# Mutating an antibody against ThiS

The target is the bacterial thiamine biosynthesis protein ThiS: MSHIIVNGERRELEGLELLTDLLTKLKLNQTYLAVAINDRVIPRSEHPLTRVREGDRIEVIHAVGGG

The starting antibody Fv, numbered sequentially along each chain, is: VH: DVQLQESGPGLVKPSQSLSLTCSVTGYSITTNFLLNWIRQFPGNKLEWMGYIFSSGTRTYNPSLKNRVSITRDTSKNQFFLKLNSVTAEDTARYYCTRHDLDGYYWGQGTLVTVSA VL: DIVMTQSQKFMSTSVGDRVSITCKASQNIEGAAAWYQQKPGQSPKLLIYSASHLFTGVPDRFTGSGSGTDFTLTINNMKSEDLADYFCQQYFGMHLTFGAGTKLELK

Folding the sequences together gives this model.
């Protein structure tokens, strides 16, 4: 089962490997302020190099108005 | 809406620790947020001290070199700042701020003076 | 750390003017820039995030532009209530940093 938890909700990973691709698919790539994976804050400069793996817990803090 | 109120001693002696509380009140439907501590020096310069996610995940400004810690008590909806080994250069107005899907909220700030 | 430089500490302006405040980052921060307004006795208020996106409730006479290292906040049709300090801020790196601020004053 290839899944992740995003803001407490289970989602299928669907072959995605990079955090930036995940954020783009969720339409969050321009409007978020902070991301953490498994209790570790991931700075925006590291997002293009950060892989998402099965079972990861991901928290994204979204800017208001970004919908 | 969410309201933030900072509290703590207004005067701290050099070499002691500064301890502040951010009390969060009001209603929000969101459960994921970021809480920052930001200070503003005389002369208006702003400095980010660190933030903590609602889950407890945290990071700090490395310029503060292990002097800072941010903790929480979820049962009281409170967040805490501790800054060790203060000097007069730590005199500032200290703000807590909260960012969530509904808004970006600042407290009124509390002035802390470090003086012998 | 990423240094955010606002080269103008003060700017003189008049009601009705178009005013541009600049901010330069010490490295490429893509679009991860925000702008804040602070009036005397008040906390800062978010105006712009992601370089050019208006925060909810901000009048559209405020615009943000730029990417990479050079960012601009523009106020069209300046109003008296826009007299304030303005700060840029980056959130690209691990640690958030602010510019030193630009104070708008009446001529």
């Amino acid at each position: 089962m290839s899944h992740i938890i995003v803001n407490g909700e289970r989602r299928e990973l669907e072959g995605l490997e990079l955090l930036t691709d995940l954020l783009t698919k969720l339409k969050l790539n321009q409007t978020y302020l902070a991301v953490a994976i498994n209790d570790r804050v991931i700075p925006r400069s590291e997002h293009p190099l950060t892989r998402v793996r099965e079972g990861d817990r991901i928290e994204v803090i979204h800017a208001v108005g970004g919908g | 809406d969410v309201q933030l109120q900072e509290s703590g001693p207004g005067l701290v002696k050099p070499s002691q620790s500064l301890s502040l509380t951010c009390s969060v009140t009001g209603y929000s439907i969101t459960t994921n947020f970021l809480l920052n501590w930001i200070r503003q020096f005389p002369g208006n310069k702003l400095e980010w001290m660190g933030y903590i996610f609602s889950s407890g995940t945290r990071t700090y400004n490395p310029s503060l070199k292990n002097r800072v810690s941010i903790t929480r008590d979820t049962s009281k909806n409170q967040f805490f700042l501790k800054l060790n080994s203060v000097t007069a250069e730590d005199t500032a107005r200290y703000y807590c701020t909260r960012h969530d899907l509904d808004g970006y909220y600042w407290g009124q700030g509390t002035l802390v003076t470090v003086s012998a | 750390d990423i240094v955010m430089t606002q080269s103008q500490k003060f700017m003189s302006t008049s009601v009705g003017d178009r005013v541009s405040i600049t901010c330069k980052a010490s490295q490429n921060i893509e679009g991860a820039a925000a702008w804040y307004q602070q009036k005397p006795g008040q906390s800062p208020k978010l105006l712009i995030y992601s370089a050019s996106h208006l925060f909810t409730g901000v009048p559209d006479r405020f615009t943000g532009s730029g990417s990479g290292t050079d960012f601009t906040l523009t106020i069209n049709n300046m109003k008296s209530e826009d007299l304030a300090d303005y700060f840029c801020q980056q959130y690209f790196g691990m640690h958030l940093t602010f510019g030193a601020g630009t104070k708008l004053e009446l001529k």

All structures and outcomes here are computed predictions rather than measurements, and real binding may differ.

1. Q: What is the expected affinity change with leucine in place of heavy Phe53 and aspartate in place of light Gly93? The phenylalanine covers target Ala34, Val35, Ala36, Val41, Glu59 and Ile61, a largely hydrophobic patch, while the glycine has no steady contact. A: A decrease is predicted, so the starting design remains the running best. No reliable binding pose emerges. Leucine may cover the patch less well, though either mutation could be responsible.

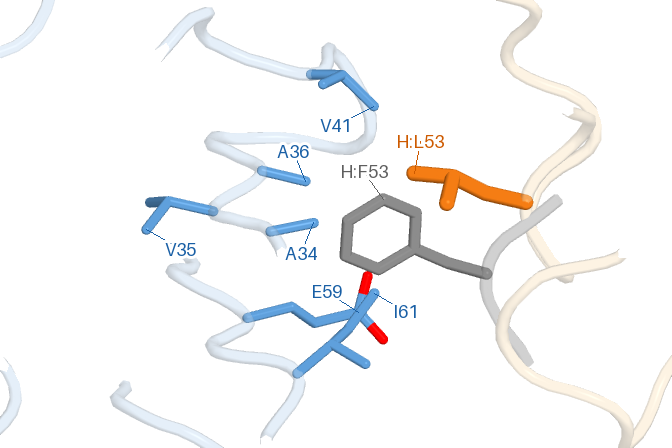
Leucine in place of heavy Phe53 near target Ala34, Val41 and Ile61, with the old side chain gray, the new one orange and target residues blue. Here and below, any dashes link polar atoms that lie close in one sampled model; the discussion ignores those that don't recur across predictions.

2. Q: Consider threonine in place of heavy Ser55, which hydrogen-bonds to target Glu59, and isoleucine in place of heavy Leu101, which rests on target His62. Does this raise, lower or preserve binding? A: It lowers predicted binding, and the pose is uncertain. Both new side chains branch next to the backbone, which may fit these loops poorly despite the similar chemistry.

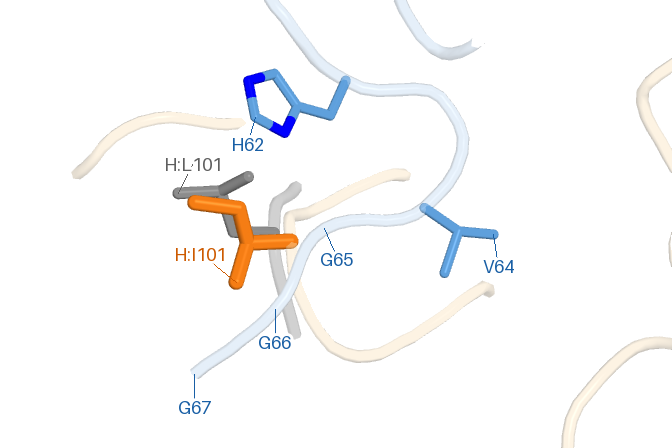
Isoleucine in place of heavy Leu101, with target His62 and Val64.

3. Q: Does the antibody gain or lose affinity with glycine in place of heavy Phe53 and aspartate in place of light Phe92? The first ring covers the hydrophobic patch, and the second leans on target Arg44. A: It is predicted to lose affinity, with no dependable pose. Removing two aromatic rings probably sacrifices too much buried surface.

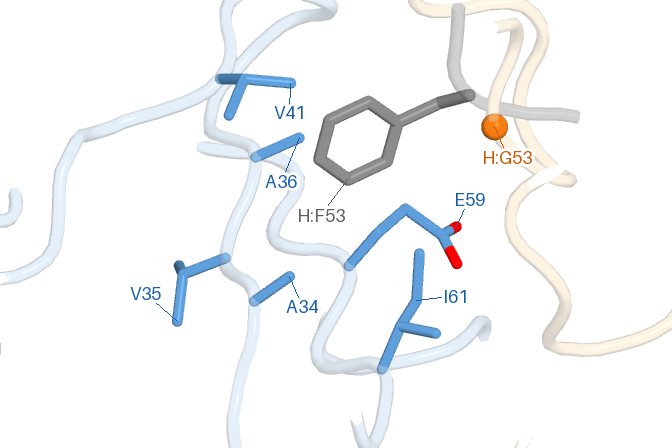
Glycine in place of heavy Phe53, with target Ala34, Ala36, Val41 and Ile61.

4. Q: What affinity change is expected with arginine in place of heavy Asn32 and tyrosine in place of light Ser50? The asparagine touches target Asn7, and the serine has no steady partner. A: A predicted increase, making this candidate the running best. Heavy Arg32 keeps the contact with target Asn7 and adds a hydrogen bond to its backbone, while light Tyr50 reaches target Thr31 and Arg44. Heavy Leu34 leaves target Ile61, and heavy His99 loses its bond to the target Ala63 backbone. The longer reach into the target's loops may outweigh those losses, but neither mutation can be credited alone.

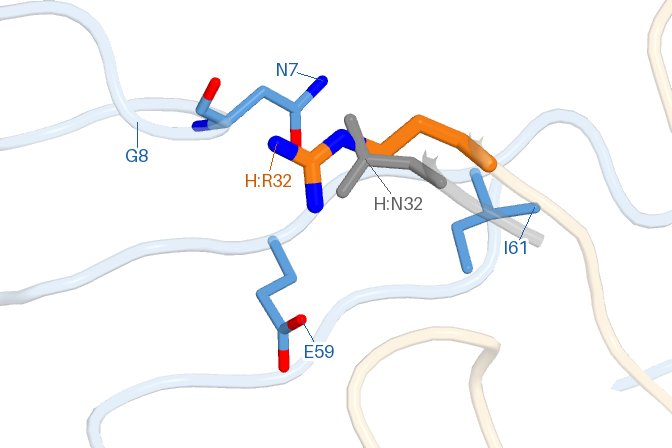
Arginine in place of heavy Asn32, with target Asn7, Gly8 and Glu59.

5. Q: Take methionine in place of heavy Phe53, on the hydrophobic patch, and leucine in place of light Tyr50, against target Thr31 and Arg44. Is binding raised, lowered or preserved? A: Predicted binding falls sharply, and the antibody cannot be placed with confidence. Both replacements are hydrophobic, which suggests that side-chain shape also matters at one or both sites.

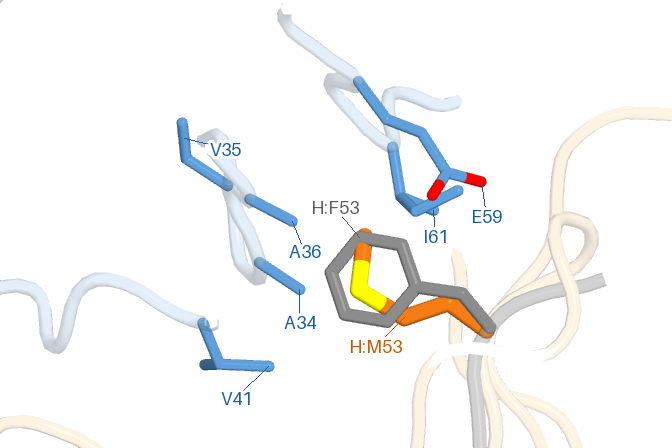
Methionine in place of heavy Phe53, with target Val35, Val41 and Ile61.

6. Q: Is affinity gained or lost with tyrosine in place of heavy Phe53, on the patch, and glutamine in place of heavy Tyr104, which grazes target Val64? A: Modelled affinity is lost. Heavy Tyr53 hydrogen-bonds to target Glu59 but no longer covers target Ala34 and Val35, and heavy Gln104 bonds to the target Val64 backbone. Heavy Ser55 and Thr57 trade their bonds to target Glu59 for new interactions with target Asp39. The added hydroxyl may disturb an existing polar network.

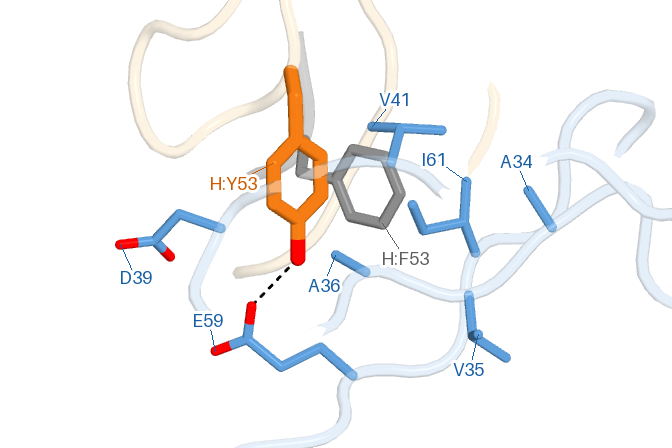
Tyrosine in place of heavy Phe53, with target Ala36, Asp39 and Glu59.

7. Q: How is affinity expected to change with threonine in place of heavy Arg32 and tyrosine in place of light Leu96? The arginine bonds to the target Asn7 backbone, and the leucine makes no consistent contact. A: A large decrease is predicted, with no trustworthy pose. Threonine may be too short to keep that bond, or the bulky tyrosine may crowd its neighbours.

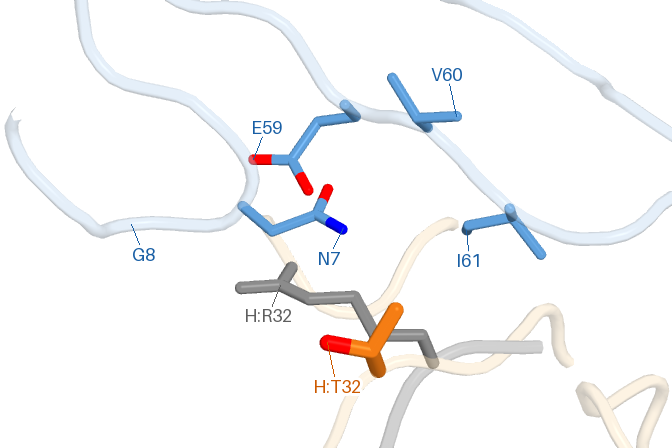
Threonine in place of heavy Arg32, with target Asn7, Glu59 and Ile61.

8. Q: Consider methionine in place of light Tyr50 and arginine in place of light Tyr91. Both tyrosines contact target Arg44, and the first also meets target Thr31. Does binding rise, fall or hold? A: It is predicted to fall. Light Met50 only brushes target Gln30 and Arg44, while light Arg91 lies against target Leu33. Weaker packing and a positive charge near target Arg44 are both plausible causes.

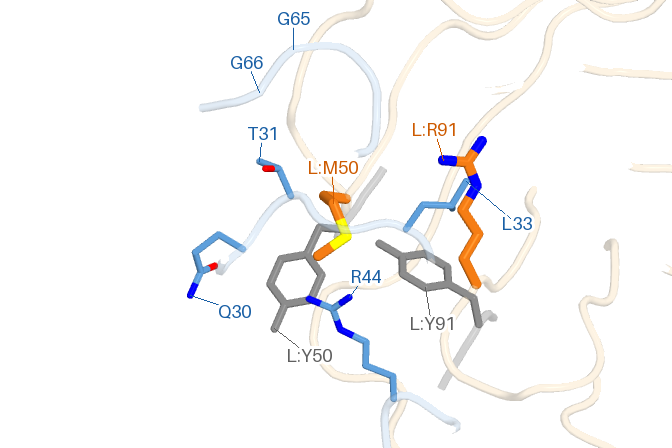
Methionine in place of light Tyr50 and arginine in place of light Tyr91, with target Thr31, Leu33 and Arg44.

9. Q: Does a candidate gain or lose affinity with asparagine in place of heavy His99, tyrosine in place of light Phe92 and aspartate in place of light Gly93? In the running best, the histidine contacts target Ala63 and Val64, the phenylalanine's backbone bonds to target Ser45, and the glycine skims target Pro43 and Ser45. A: Neither; predicted affinity is about the same, and the mutations are not kept. Heavy Asn99 and light Asp93 make only faint contacts, while light Tyr92 meets target Arg44. Gains elsewhere, including heavy Leu34 against target Ile61, may offset the losses.

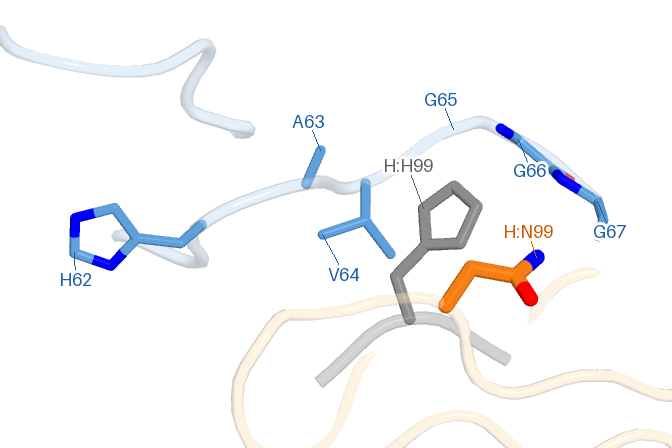
Asparagine in place of heavy His99, with target His62, Ala63 and Val64.

10. Q: What is the expected affinity change with isoleucine in place of heavy Phe53, asparagine in place of light Tyr50 and serine in place of light Tyr91? Together, these rings cover the patch and target Thr31 and Arg44. A: A steep predicted decrease. The pose is too uncertain to read, but losing three aromatic side chains likely weakens both chains' packing against the target.

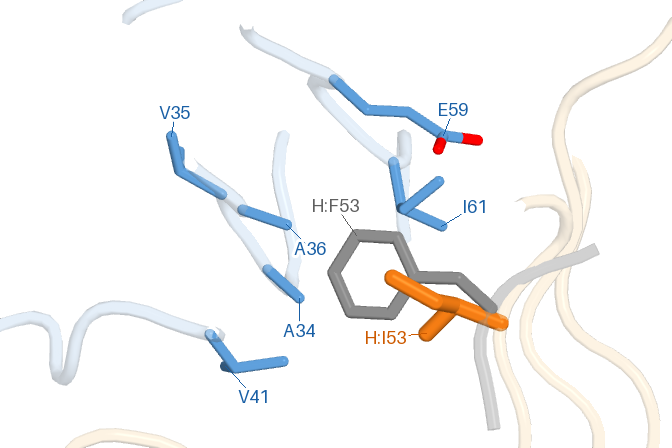
Isoleucine in place of heavy Phe53, with target Ala34, Val41 and Ile61.

11. Q: Take phenylalanine in place of light Tyr50, which touches target Thr31 and Arg44, and arginine in place of light Tyr91, also on target Arg44. Does this raise, lower or preserve binding? A: It lowers computed binding. Light Phe50 sits against target Gln30, Thr31 and Tyr32, and light Arg91 again meets target Leu33. Since keeping a ring does not prevent the decline, the arginine shared with candidate 8 is the likelier culprit.

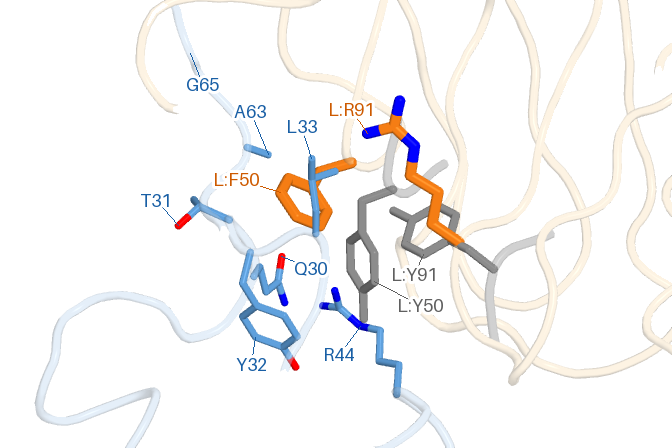
Phenylalanine in place of light Tyr50 and arginine in place of light Tyr91, with target Tyr32, Leu33 and Arg44.

12. Q: Is affinity gained or lost with alanine in place of heavy Thr57 and glutamate in place of both heavy Asp100 and heavy Tyr104? The threonine touches target Asp39 and bonds to target Glu59, while the others graze target His62 and Val64, respectively. A: A gain is predicted, and this becomes the running best. The pose shifts: heavy Ala57 meets target Asp39 and Arg40, heavy Glu100 and Leu34 reach target Ile61, and heavy Glu104 has no steady partner. New hydrogen bonds join heavy Ser55 to target Asp39 and heavy Asn36 to the target Gly67 backbone, although heavy Arg32 loses its bond. The benefit may come from this overall reseating.

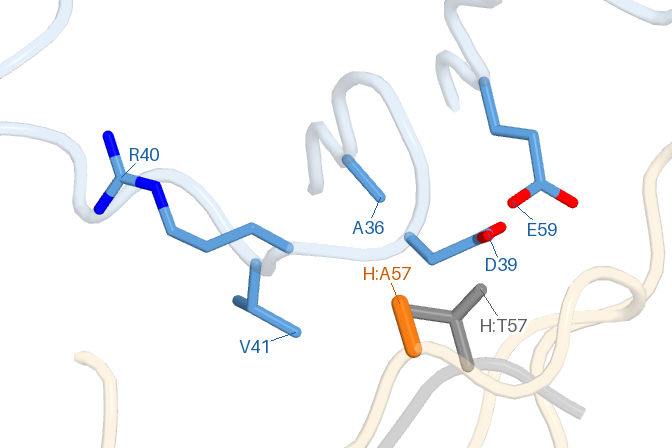
Alanine in place of heavy Thr57, with target Asp39, Arg40 and Glu59.

13. Q: What affinity change is expected with leucine in place of light Phe92, now on target Arg44, and aspartate in place of light Gly93, which skims target Tyr32? A: A predicted increase, so both mutations join the running best. Light Leu92 rests on target Tyr32, which also gains a hydrogen bond to the light Gly31 backbone. Light Asp93 fits against target Pro43 and Arg44, bonding to the latter's backbone. Candidates 1 and 9 carry the same aspartate without improving, so its value may depend on the neighbouring leucine or the shifted pose.

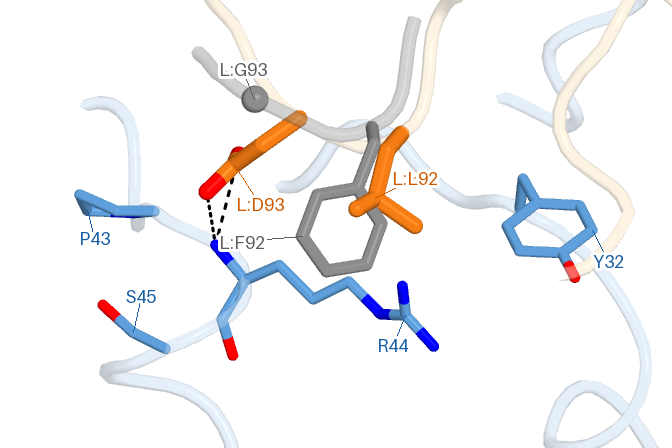
Leucine in place of light Phe92 and aspartate in place of light Gly93, with target Tyr32, Pro43 and Arg44.

14. Q: Consider isoleucine in place of heavy Ser54, whose backbone bonds to target Glu59, and proline in place of light Tyr50, now against target Thr31 and Tyr32. Does binding rise, fall or hold? A: Modelled binding falls. Heavy Ile54 only grazes target Glu59, and light Pro50 scarcely reaches target Tyr32. Heavy Leu34, Asn36 and Tyr51 also release target Gly67, suggesting that the disruption spreads to the target's tail.

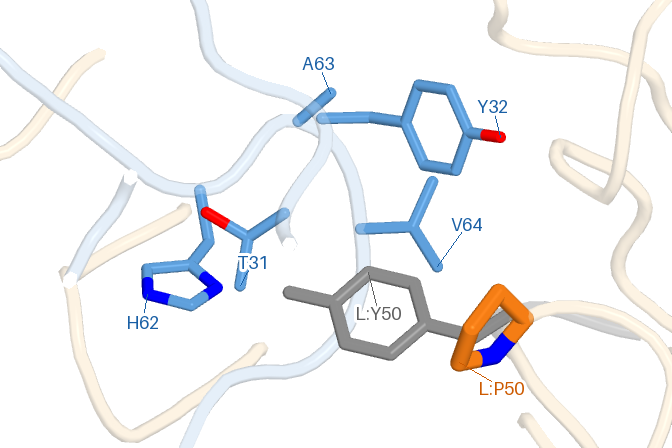
Proline in place of light Tyr50, with target Thr31 and Tyr32.

15. Q: Does the antibody gain or lose affinity with leucine in place of heavy Phe53, on the patch, and lysine in place of heavy Leu101, against target His62 and Val64? A: It is expected to lose affinity. Heavy Leu53 retains only target Glu59, and heavy Lys101 only target Val64. Uncovering the patch's nonpolar residues probably contributes.

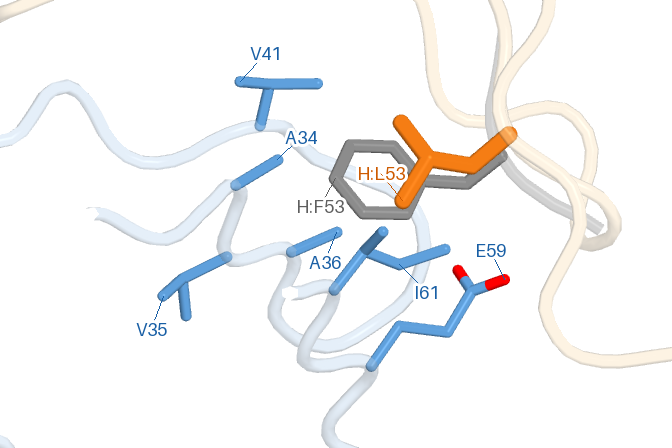
Leucine in place of heavy Phe53, with target Val41, Glu59 and Ile61.

16. Q: How is affinity expected to change with glycine in place of heavy Arg32, which touches target Asn7, and tyrosine in place of heavy Phe53, on the patch? A: A large decrease is predicted, and no reliable pose emerges. Glycine may loosen its loop, while tyrosine's hydroxyl may again upset the bonds around target Glu59.

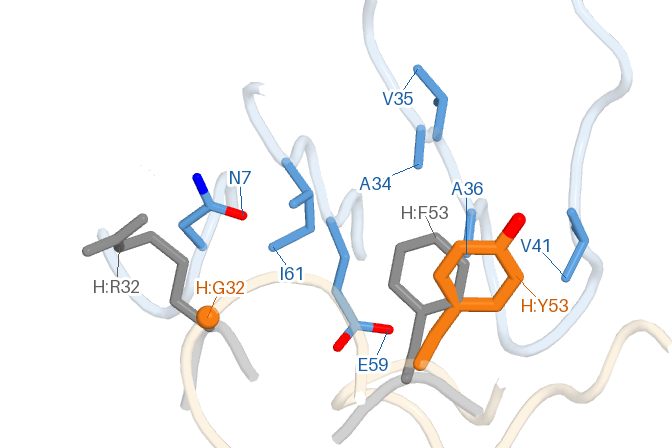
Glycine in place of heavy Arg32 and tyrosine in place of heavy Phe53, laid onto the earlier design's pose, with target Asn7, Val41 and Glu59.

17. Q: Take tryptophan in place of heavy Phe53, aspartate in place of heavy Leu101 and serine in place of light Tyr50. The old residues contact the patch, target His62 and Val64, and target Thr31 and Tyr32, respectively. Is binding raised, lowered or preserved? A: Predicted binding is greatly lowered. Heavy Trp53 still covers the whole patch, but heavy Asp101 leaves target Val64 while bonding to the target His62 backbone, and light Ser50 hardly reaches target Tyr32. Those losses may explain the fall. Heavy Ser55, Ala57 and Thr59 also lose contacts, perhaps displaced by the larger ring.

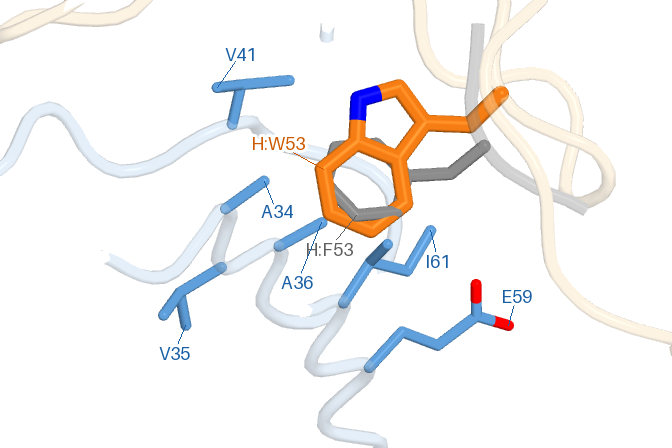
Tryptophan in place of heavy Phe53, with target Ala34, Ala36, Val41 and Ile61.

18. Q: Is affinity gained or lost with leucine in place of heavy Phe53, on the patch, and aspartate in place of light Ala32, against target Tyr32? A: A large loss is predicted. Heavy Leu53 again keeps only target Glu59. Light Asp32 forms a salt bridge with target Arg44, but light Glu30, Gly31 and Tyr50 all let go of target Tyr32. The new charge pair apparently cannot repay the lost packing and hydrogen bonds.

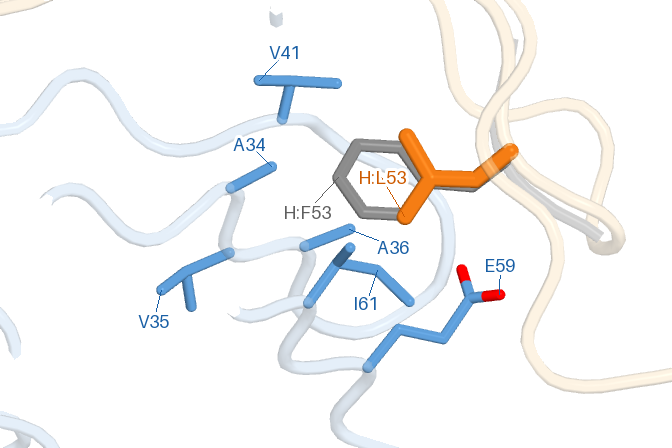
Leucine in place of heavy Phe53, with target Ala36, Val41 and Glu59.

The overall best is candidate 13, predicted to bind far better than the starting design. It carries heavy Arg32, Ala57, Glu100 and Glu104 with light Tyr50, Leu92 and Asp93.

Its sequence is: VH: DVQLQESGPGLVKPSQSLSLTCSVTGYSITTRFLLNWIRQFPGNKLEWMGYIFSSGARTYNPSLKNRVSITRDTSKNQFFLKLNSVTAEDTARYYCTRHELDGEYWGQGTLVTVSA VL: DIVMTQSQKFMSTSVGDRVSITCKASQNIEGAAAWYQQKPGQSPKLLIYYASHLFTGVPDRFTGSGSGTDFTLTINNMKSEDLADYFCQQYLDMHLTFGAGTKLELK

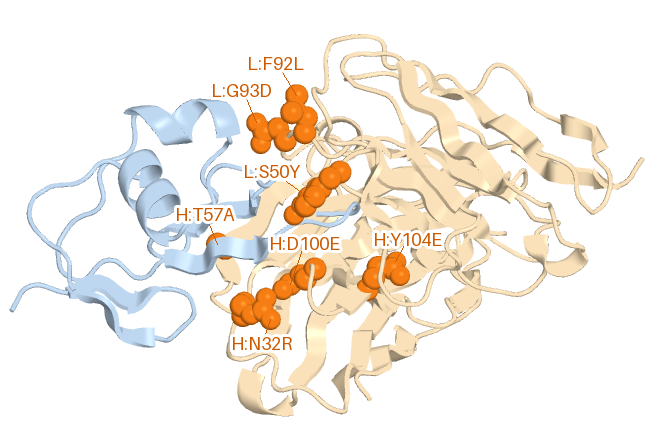
The final complex, with the target pale blue, the antibody pale orange and side chains that differ from the start as orange spheres.

Against ThiS, the predictions favor phenylalanine at heavy 53, covering the hydrophobic patch on and beside the target's strands. Every candidate that replaces it fares worse, although each also carries another mutation. Around that ring, they favor small residues: heavy Ser54 and Ser55 bonding to target Glu59, and heavy Ala57 beside target Asp39 and Arg40. The long heavy Arg32 reaches target Asn7.

On the light chain, the favored arrangement surrounds target Tyr32 with a small Ala32, aromatic Tyr50 and Tyr91, and hydrophobic Leu92, while acidic light Glu30 and Asp93 engage target Arg44. The target's tail, from Val64 to Gly67, is held by nonpolar contacts such as heavy Leu101 and by hydrogen bonds to its backbone from heavy Asn36 and light Tyr36 and Gln89.

The predictions argue against removing the rings at light 50 and 91, placing a charge at light 91 or heavy 101, and giving up broad packing for an isolated hydrogen bond or salt bridge.